Substitutions in a helical minibinder against a bacterial PTS EIIA component

The target, the ascorbate-specific PTS system EIIA component from Bacillales: MLHELITRDTIVLKEEVRNWKEAIQYASEPLLKKGWIEPEYVKAMIHIIETLGPYVVLTPHVAIAHARPDAGVNRLSMSLLRLKKSVSFGRGQEVHLIIILAAIDQKLHLHALSDLSQLLSEEKNIERMIHTEKIEEIEELIHQYSRKQCN

The starting design, a 67-residue minibinder: SVIDLFKEVIDIINEIIEALKKLGDKKGVADLIYYRIILFDYPDDEEILRKSRKLMKKKLKEVKAKN

Structure prediction before any mutation:
Amino acid sequence: MLHELITRDTIVLKEEVRNWKEAIQYASEPLLKKGWIEPEYVKAMIHIIETLGPYVVLTPHVAIAHARPDAGVNRLSMSLLRLKKSVSFGRGQEVHLIIILAAIDQKLHLHALSDLSQLLSEEKNIERMIHTEKIEEIEELIHQYSRKQCN
Amino acid sequence: SVIDLFKEVIDIINEIIEALKKLGDKKGVADLIYYRIILFDYPDDEEILRKSRKLMKKKLKEVKAKN
């Protein structure tokens, strides 16, 4: 369930960051503090983004970062960094929402990714997460899509 | 290169997503976003990427035929 992975403890609200590497570091911080990922996993994600550039931008305003589990994942986890002011991922790709995915294997997170995909398919949801000042509104939206009967 | 193949597949998926948005097919958009997320597990797996390219080219043709 998406709401079990992206929680108040793993949502980070910030005004801005200097660059996309800093975004990945801030997004990773809650997972690092809990010991759910190792610093080497952060380095692995940065390397992938250096290789793929703007192709990590999933849909306008939203990027997802993940690497292979053997790069230092101790527990299936996700985080969400929301930036009020966008950061560039190159080629005119401006991002406000950075999602970290730390998967132990390829099957345990499929329901959460399906929930996430439905949440992100509606631009109004993305705009709401970008502009809200209340972490509770992000939590409520995630819960709404975690219980959707149509998926 | 394999990375170029990955980028090609992502470009096709994005084209499909834009076409589905124009048709108002929200479920289709969600399905393709999901597929795109899954594909990031395999950015250097040539066999999976070649199969994905074939599947996505077929899907693109199908979606464009609905316009």
């Amino acid at each position: 369930m998406l709401h079990e992975l992206i929680t108040r403890d793993t949502i980070v609200l910030k005004e801005e960051v200097r660059n996309w590497k800093e975004a990945i570091q801030y997004a990773s911080e809650p997972l690092l503090k809990k010991g759910w990922i190792e610093p080497e996993y952060v380095k692995a994600m940065i390397h992938i983004i250096e290789t793929l550039g703007p192709y990590v931008v999933l849909t306008p305003h939203v990027a997802i970062a993940h690497a292979r589990p053997d790069a230092g994942v101790n527990r299936l986890s996700m985080s969400l960094l929301r930036l009020k002011k966008s950061v560039s991922f190159g080629r005119g790709q401006e991002v406000h929402l950075i999602i970290i995915l730390a998967a132990i294997d390829q099957k345990l997170h499929l329901h959460a990714l399906s929930d996430l995909s439905q949440l992100l398919s509606e631009e109004k949801n993305i705009e709401r997460m970008i502009h809200t000042e209340k972490i509770e509104e992000i939590e409520e939206l995630i819960h709404q899509y975690s219980r959707k009967q149509c998926n | 290169s394999v990375i170029d193949l990955f980028k090609e597949v992502i470009d096709i998926i994005n084209e499909i997503i834009e076409a589905l948005k124009k048709l108002g097919d929200k479920k289709g958009v969600a399905d393709l976003i999901y597929y795109r997320i899954i594909l990031f597990d395999y950015p250097d797996d040539e066999e999976i990427l070649r199969k994905s390219r074939k599947l996505m080219k077929k899907k693109l043709k199908e979606v464009k035929a609905k316009n």

The site included a largely hydrophobic stretch of the target from Ile48 to Thr59, the loop residues His66 and Arg68, and a helical face running from Leu110 to Glu123. The binder's first helix lay against the target's Thr51, Leu52 and Tyr55, while its second reached across Leu58 to the helical face. All structures and changes in binding were computed, not measured. Each step applied substitutions to the incumbent, the best design up to that point.

Step 1 made F6E and R36I, and predicted affinity was far lower than the incumbent's. The binder's Phe6 had packed on the target's Leu52, which glutamate only grazed. Isoleucine at 36 still touched the target's Leu58 but lacked arginine's hydrogen bonds to the backbone of Tyr55, Val57 and Leu58. The binder's Asp11 also lost hold of Tyr55. A carboxylate beside a leucine plausibly cost binding, though the two substitutions were not separated.

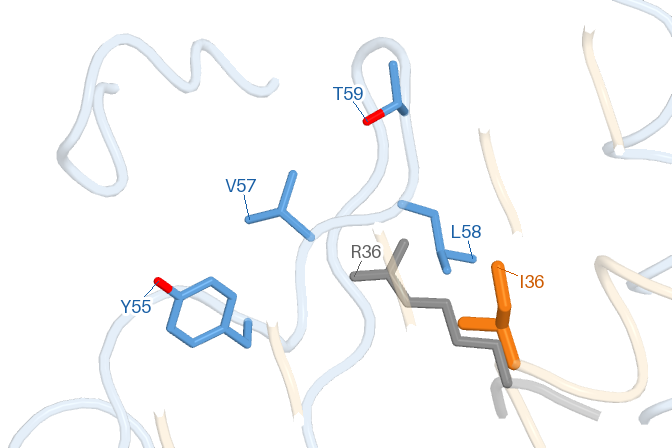
R36I with the target's Tyr55, Val57, Leu58 and Thr59, showing the old side chain in gray, the new one in orange and target residues in blue. In every panel, a dashed line is a polar contact in that particular model; a bond that most other predictions lack is treated as absent in the text.

Step 2 combined A30Q, I33Q and I37Q in the second helix, and the variant was predicted to bind far worse than the incumbent. Ala30 had sat against the target's Gln118, Ile33 against its Leu58, Ser117, Leu120 and Ser121, and Ile37 against its Leu58 and Leu113. The variant could not be placed reliably, so its contacts were unknown. Polar amides were probably poor replacements on a face that covered several leucines.

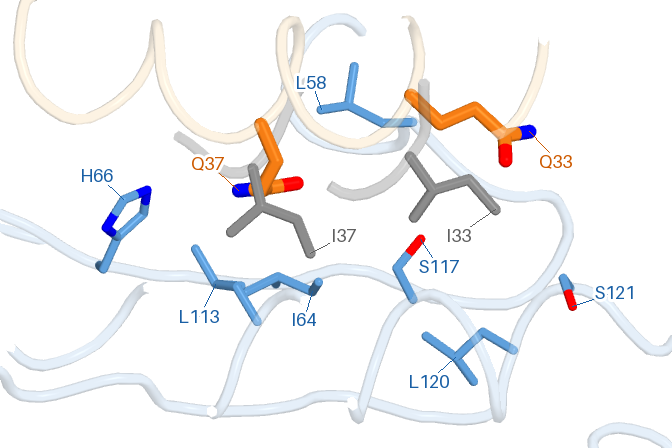
I37Q and I33Q with the target's Leu58, Ile64, His66, Leu113, Ser117, Leu120 and Ser121.

Once step 3 introduced I10A, Y34Q and R36K, the design was modelled as neither appreciably tighter nor weaker. Alanine at 10 still met the target's Tyr55. Glutamine at 34 kept tyrosine's packing on the target's Leu113 and Ser114 and the backbone hydrogen bond to Ser117. Lysine at 36 bonded to the backbone of the target's Val57 and Leu58, though no longer Tyr55. With so much preserved, little change was understandable, and the incumbent stayed.

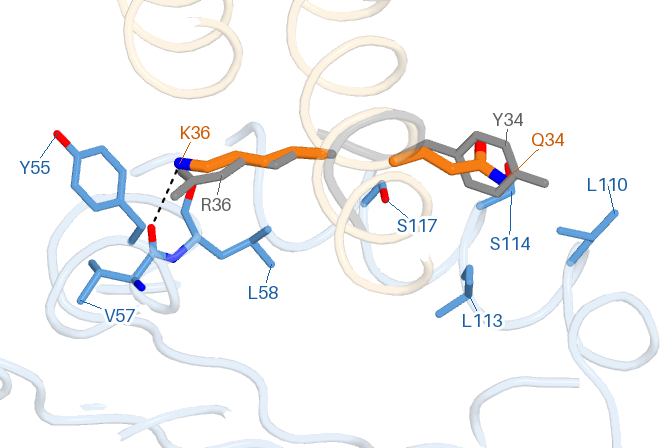
Y34Q and R36K with the target's Tyr55, Val57, Leu58, Leu110, Leu113, Ser114 and Ser117.

Under step 4's I3L, D11N and K21V, computed affinity moved downward. Leucine at 3 kept isoleucine's contact with the target's Thr51 but missed Leu52. Asparagine at 11 preserved the hydrogen bond to the target's Tyr55, whereas valine at 21 gave up lysine's salt bridge to its Glu123. Either the thinner packing or the missing charge pair could have been responsible.

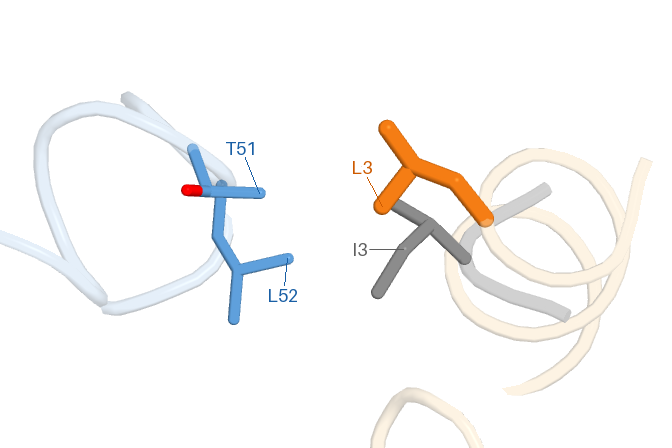
I3L with the target's Thr51 and Leu52.

Step 5 brought F6W, K7L and Y34H, and the predicted direction for binding was downward. Tryptophan at 6 touched the target's Tyr55 as well as Leu52, leucine at 7 stayed on Tyr55, and histidine at 34 reproduced tyrosine's contacts. The binder's Ile3 slipped off the target's Thr51 while its Phe40 gained the target's Ile48. These contacts did not clearly explain the decline.

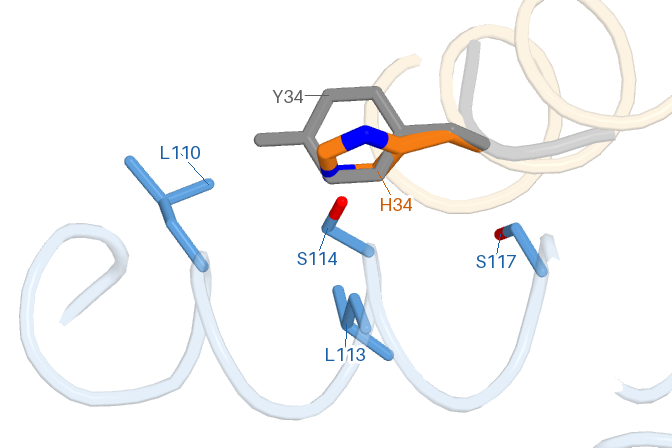
Y34H with the target's Leu110, Leu113, Ser114 and Ser117.

With K21R, V29I and I33F in step 6, predicted affinity was higher, and this variant became the incumbent. Arginine at 21 kept the salt bridge to the target's Glu123 and added a hydrogen bond to its Thr59. Isoleucine at 29, like valine, rested on the target's Ser121. Phenylalanine at 33 retained all of isoleucine's partners and also reached Thr59. The broader ring may have filled the space between the target's loop and helix more completely, although credit belonged to the three substitutions together.

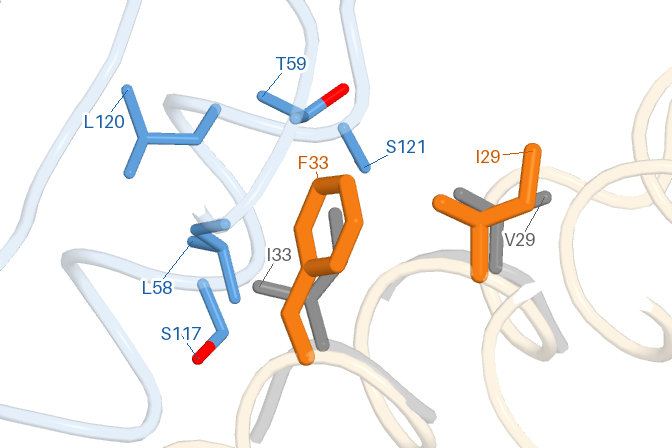
I33F and V29I with the target's Leu58, Thr59, Ser117, Leu120 and Ser121.

Step 7 made P43R and I48A, and the variant was expected to bind better than the incumbent, which it replaced. Pro43, in a binder loop, had made no lasting contact. Arginine there packed on the target's Ile48, as the binder's Phe40 now did too, despite bringing a positive charge near the target's Arg68. The binder's own position 48, in its third helix, stayed clear of the target. The added packing may have outweighed the repulsion, but an indirect effect of the alanine was also possible.

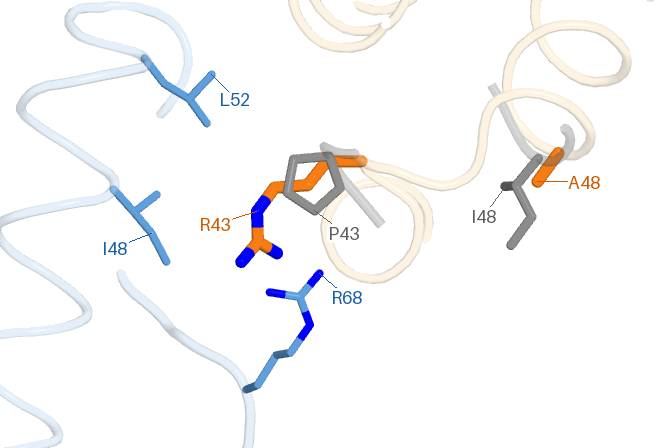
The binder's P43R and I48A with the target's Ile48, Leu52 and Arg68.

Once step 8 introduced F33R, Y34W and R36L, the design became a far weaker binder in the prediction. No dependable binding arrangement emerged. The substitutions put a charge where Phe33 had covered the target's Leu58 and Leu120, added bulk where Tyr34 had met its Leu110, Leu113 and Ser114, and removed the side chain that had bonded to its loop backbone. Burying arginine among leucines was a likely liability.

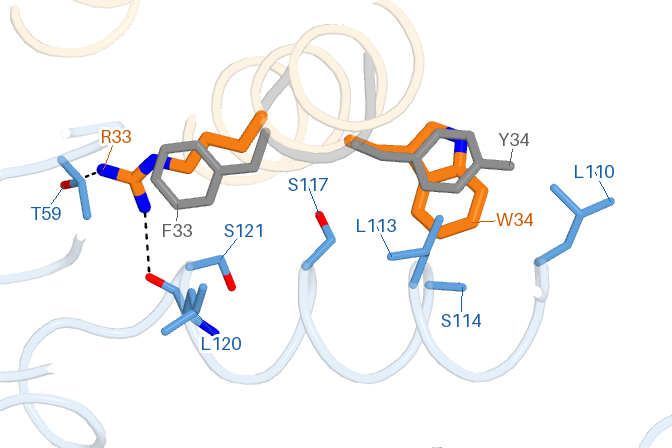
F33R and Y34W with the target's Thr59, Leu110, Leu113, Ser114, Ser117, Leu120 and Ser121.

Under F33M, I37R and F40L in step 9, modelled affinity fell steeply. Methionine at 33 touched the same residues as phenylalanine. Arginine at 37 left the target's Leu58, kept Ile64 and Leu113, and hydrogen-bonded to His66. Phe40 had spanned the target's Ile48, Leu52, Val56 and His66, but leucine reached only His66. The salt bridge from the binder's Asp44 to the target's Arg68 also disappeared. The new hydrogen bond apparently could not repay so much lost hydrophobic packing.

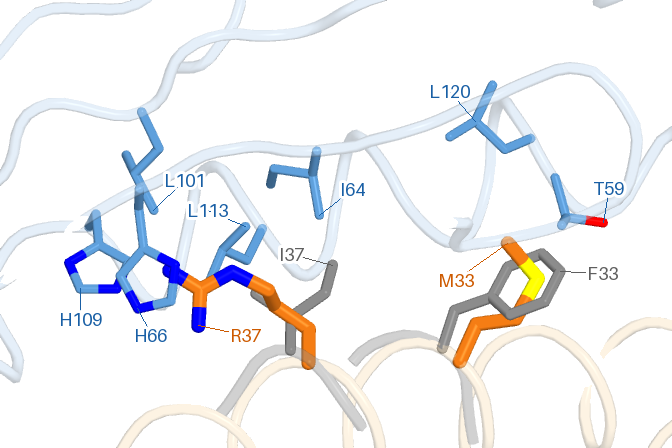
I37R and F33M with the target's Thr59, Ile64, His66, Leu101, His109, Leu113 and Leu120.

Step 10 made F6Y, F33Y and R36V, with essentially no predicted shift in binding, so the incumbent remained. Both tyrosines preserved the packing of the phenylalanines they replaced, and the one at 33 added a hydrogen bond to the target's Thr59. Valine at 36 touched the target's Leu58 without any of arginine's backbone bonds. Those bonds thus seemed dispensable, at least in this combination, which cast more suspicion on F6E in step 1.

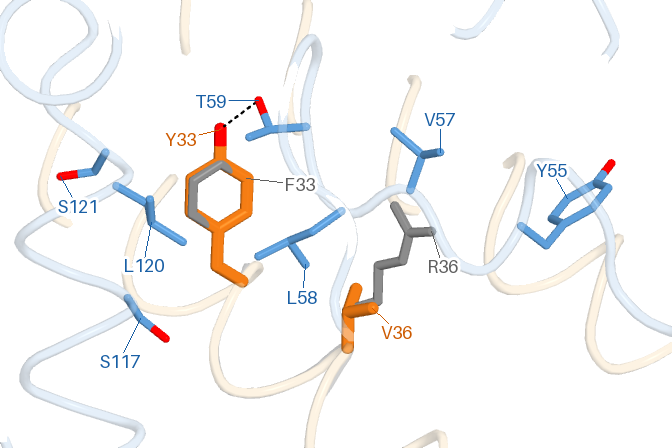
F33Y and R36V with the target's Tyr55, Val57, Leu58, Thr59, Ser117, Leu120 and Ser121.

After I16V, Y34V and K66L in step 11, computed affinity was higher, and the variant took over as incumbent. Binder positions 16 and 66, in the first and third helices, had no steady contact before or after. Valine at 34 kept only the target's Ser114, giving up Leu110, Leu113 and the backbone bond to Ser117, while the binder's Asp41 gained a hydrogen bond to the target's Gln106. The contacts did not account well for the gain, which could have arisen within the binder itself.

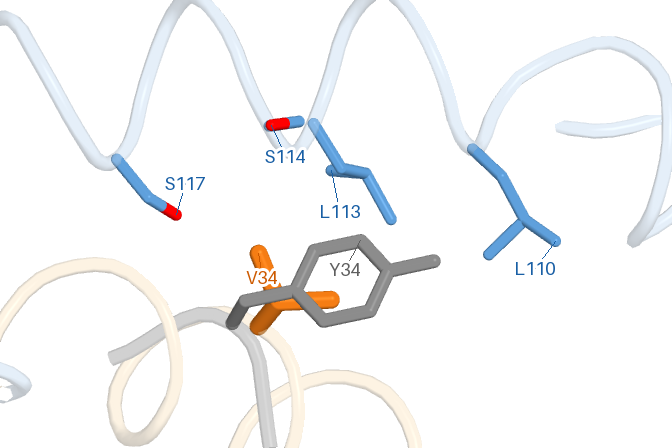
Y34V with the target's Leu110, Leu113, Ser114 and Ser117.

Step 12 combined L20Y, Y42V and K57R, and the variant was predicted to bind about as well as the incumbent, which was retained. Binder positions 20 and 57 stayed out of the interface. Tyr42 had by then only brushed the target's Gln106, so valine's loss of that contact probably mattered little.

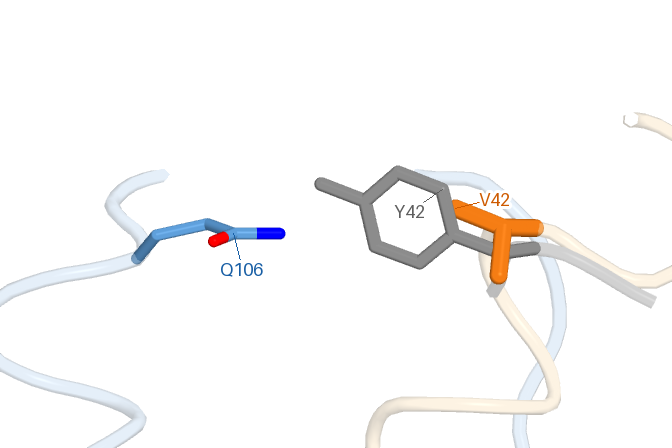
Y42V with the target's Gln106.

Once step 13 introduced F33L, R36V and R43Y, the design was modelled as a much weaker binder. Leucine at 33 lost the target's Thr59 and Ser121, and valine at 36 again lacked the backbone bonds. Tyrosine at 43 lay on the target's Leu52 instead of Ile48, and the binder's Phe40 lost both of those residues. Since R36V had been tolerated in step 10, the changes at 33 and 43 were the likelier causes.

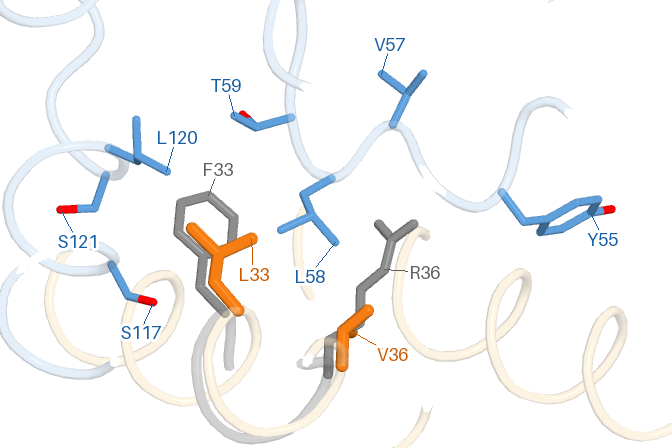
F33L and R36V with the target's Tyr55, Val57, Leu58, Thr59, Ser117, Leu120 and Ser121.

Under step 14's D11L, V34A and R36K, expected affinity went down. Leucine at 11 packed on the target's Tyr55 but could not hydrogen-bond to it. Alanine at 34 traded the target's Ser114 for Leu113 and a backbone bond to Ser117, and lysine at 36 bonded only to the backbone of Leu58. As R36K had been tolerated in step 3, the missing bond to Tyr55 was a reasonable suspect, though the binder's Phe40 also shifted from the target's Ile48 to Tyr55.

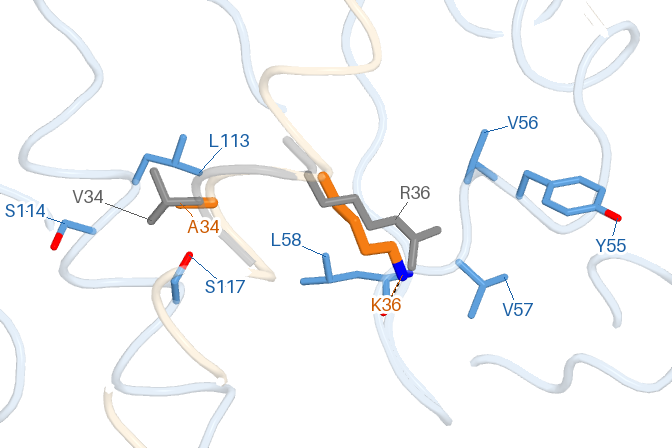
R36K and V34A with the target's Tyr55, Val56, Val57, Leu58, Leu113, Ser114 and Ser117.

Step 15 brought I29N, F33L and I37L, and predicted binding turned sharply downward. Asparagine at 29 still met the target's Ser121, and leucine at 37 kept its Leu58 and Leu113 while adding Ile64. Leucine at 33, however, held only the target's Leu58 and Ser117, losing Thr59, Leu120 and Ser121. Together with step 13, this suggested that leucine underfilled the space the ring had occupied.

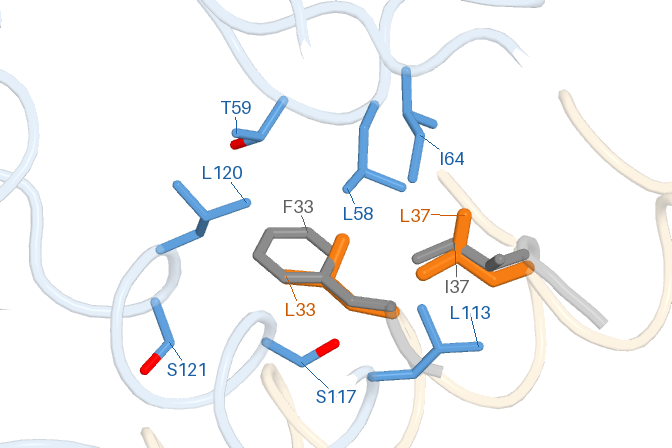
I37L and F33L with the target's Leu58, Thr59, Ile64, Leu113, Ser117, Leu120 and Ser121.

With K7E, F33W and Y42S in step 16, predicted affinity was lower than the incumbent's. Glutamate at 7 added a hydrogen bond to the target's Tyr55, but the binder's Asp11 lost that residue altogether and its Phe6 moved from the target's Leu52 onto Tyr55. Tryptophan at 33 had the same partners as phenylalanine, and serine at 42 dropped a marginal contact with the target's Gln106. Disturbance along the first helix may have been the cause, though an oversized ring at 33 could not be excluded.

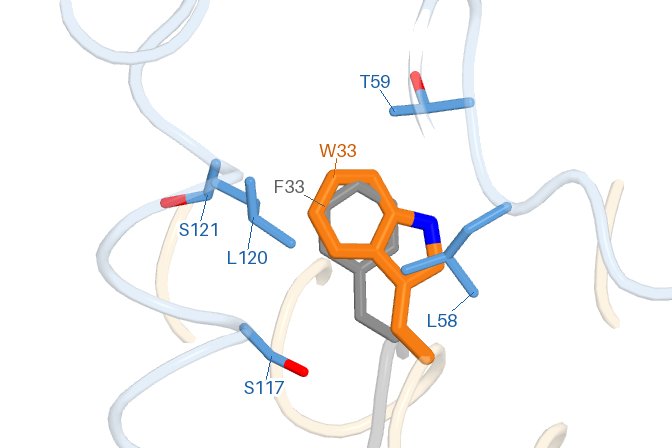
F33W with the target's Leu58, Thr59, Ser117, Leu120 and Ser121.

The best design overall came from step 11 and carried I16V, K21R, V29I, I33F, Y34V, P43R, I48A and K66L. It was predicted to bind far better than the starting design, with a confidently modelled interface.

Its sequence was: SVIDLFKEVIDIINEVIEALRKLGDKKGIADLFVYRIILFDYRDDEEALRKSRKLMKKKLKEVKALN

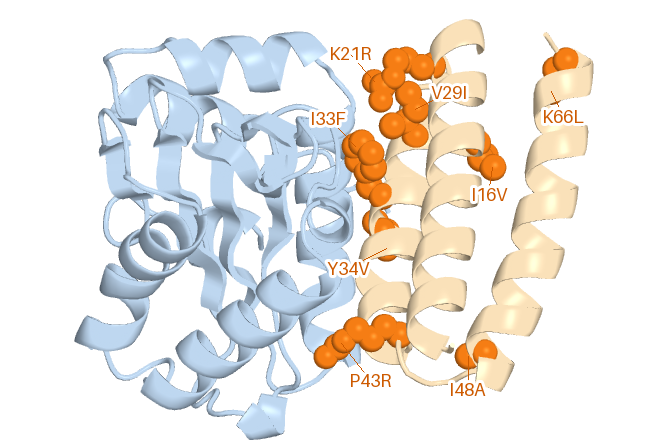
The whole final complex, with the target in pale blue, the binder in pale orange and side chains that differ from the start as orange spheres.

The predictions favored a hydrophobic center on the binder's second helix: phenylalanine or tyrosine at 33 between the target's Leu58 and Leu120, isoleucine at 37 on its Leu58 and Leu113, and phenylalanine at 40 across its Ile48, Leu52, Val56 and His66. On the first helix they favored phenylalanine or tyrosine at 6 against the target's Leu52 and aspartate at 11 bonded to its Tyr55. At the edges, the best design paired Arg21 and Lys26 with the target's Glu123 and Glu122, laid Arg43 on the target's Ile48, and paired Asp44 with its Arg68. Binder positions 34, 36 and 42 appeared more forgiving. The predictions argued against charges or amides in the hydrophobic center, glutamate at 6, and leucine in place of the rings at 33 and 40, although every substitution was judged in combination with others.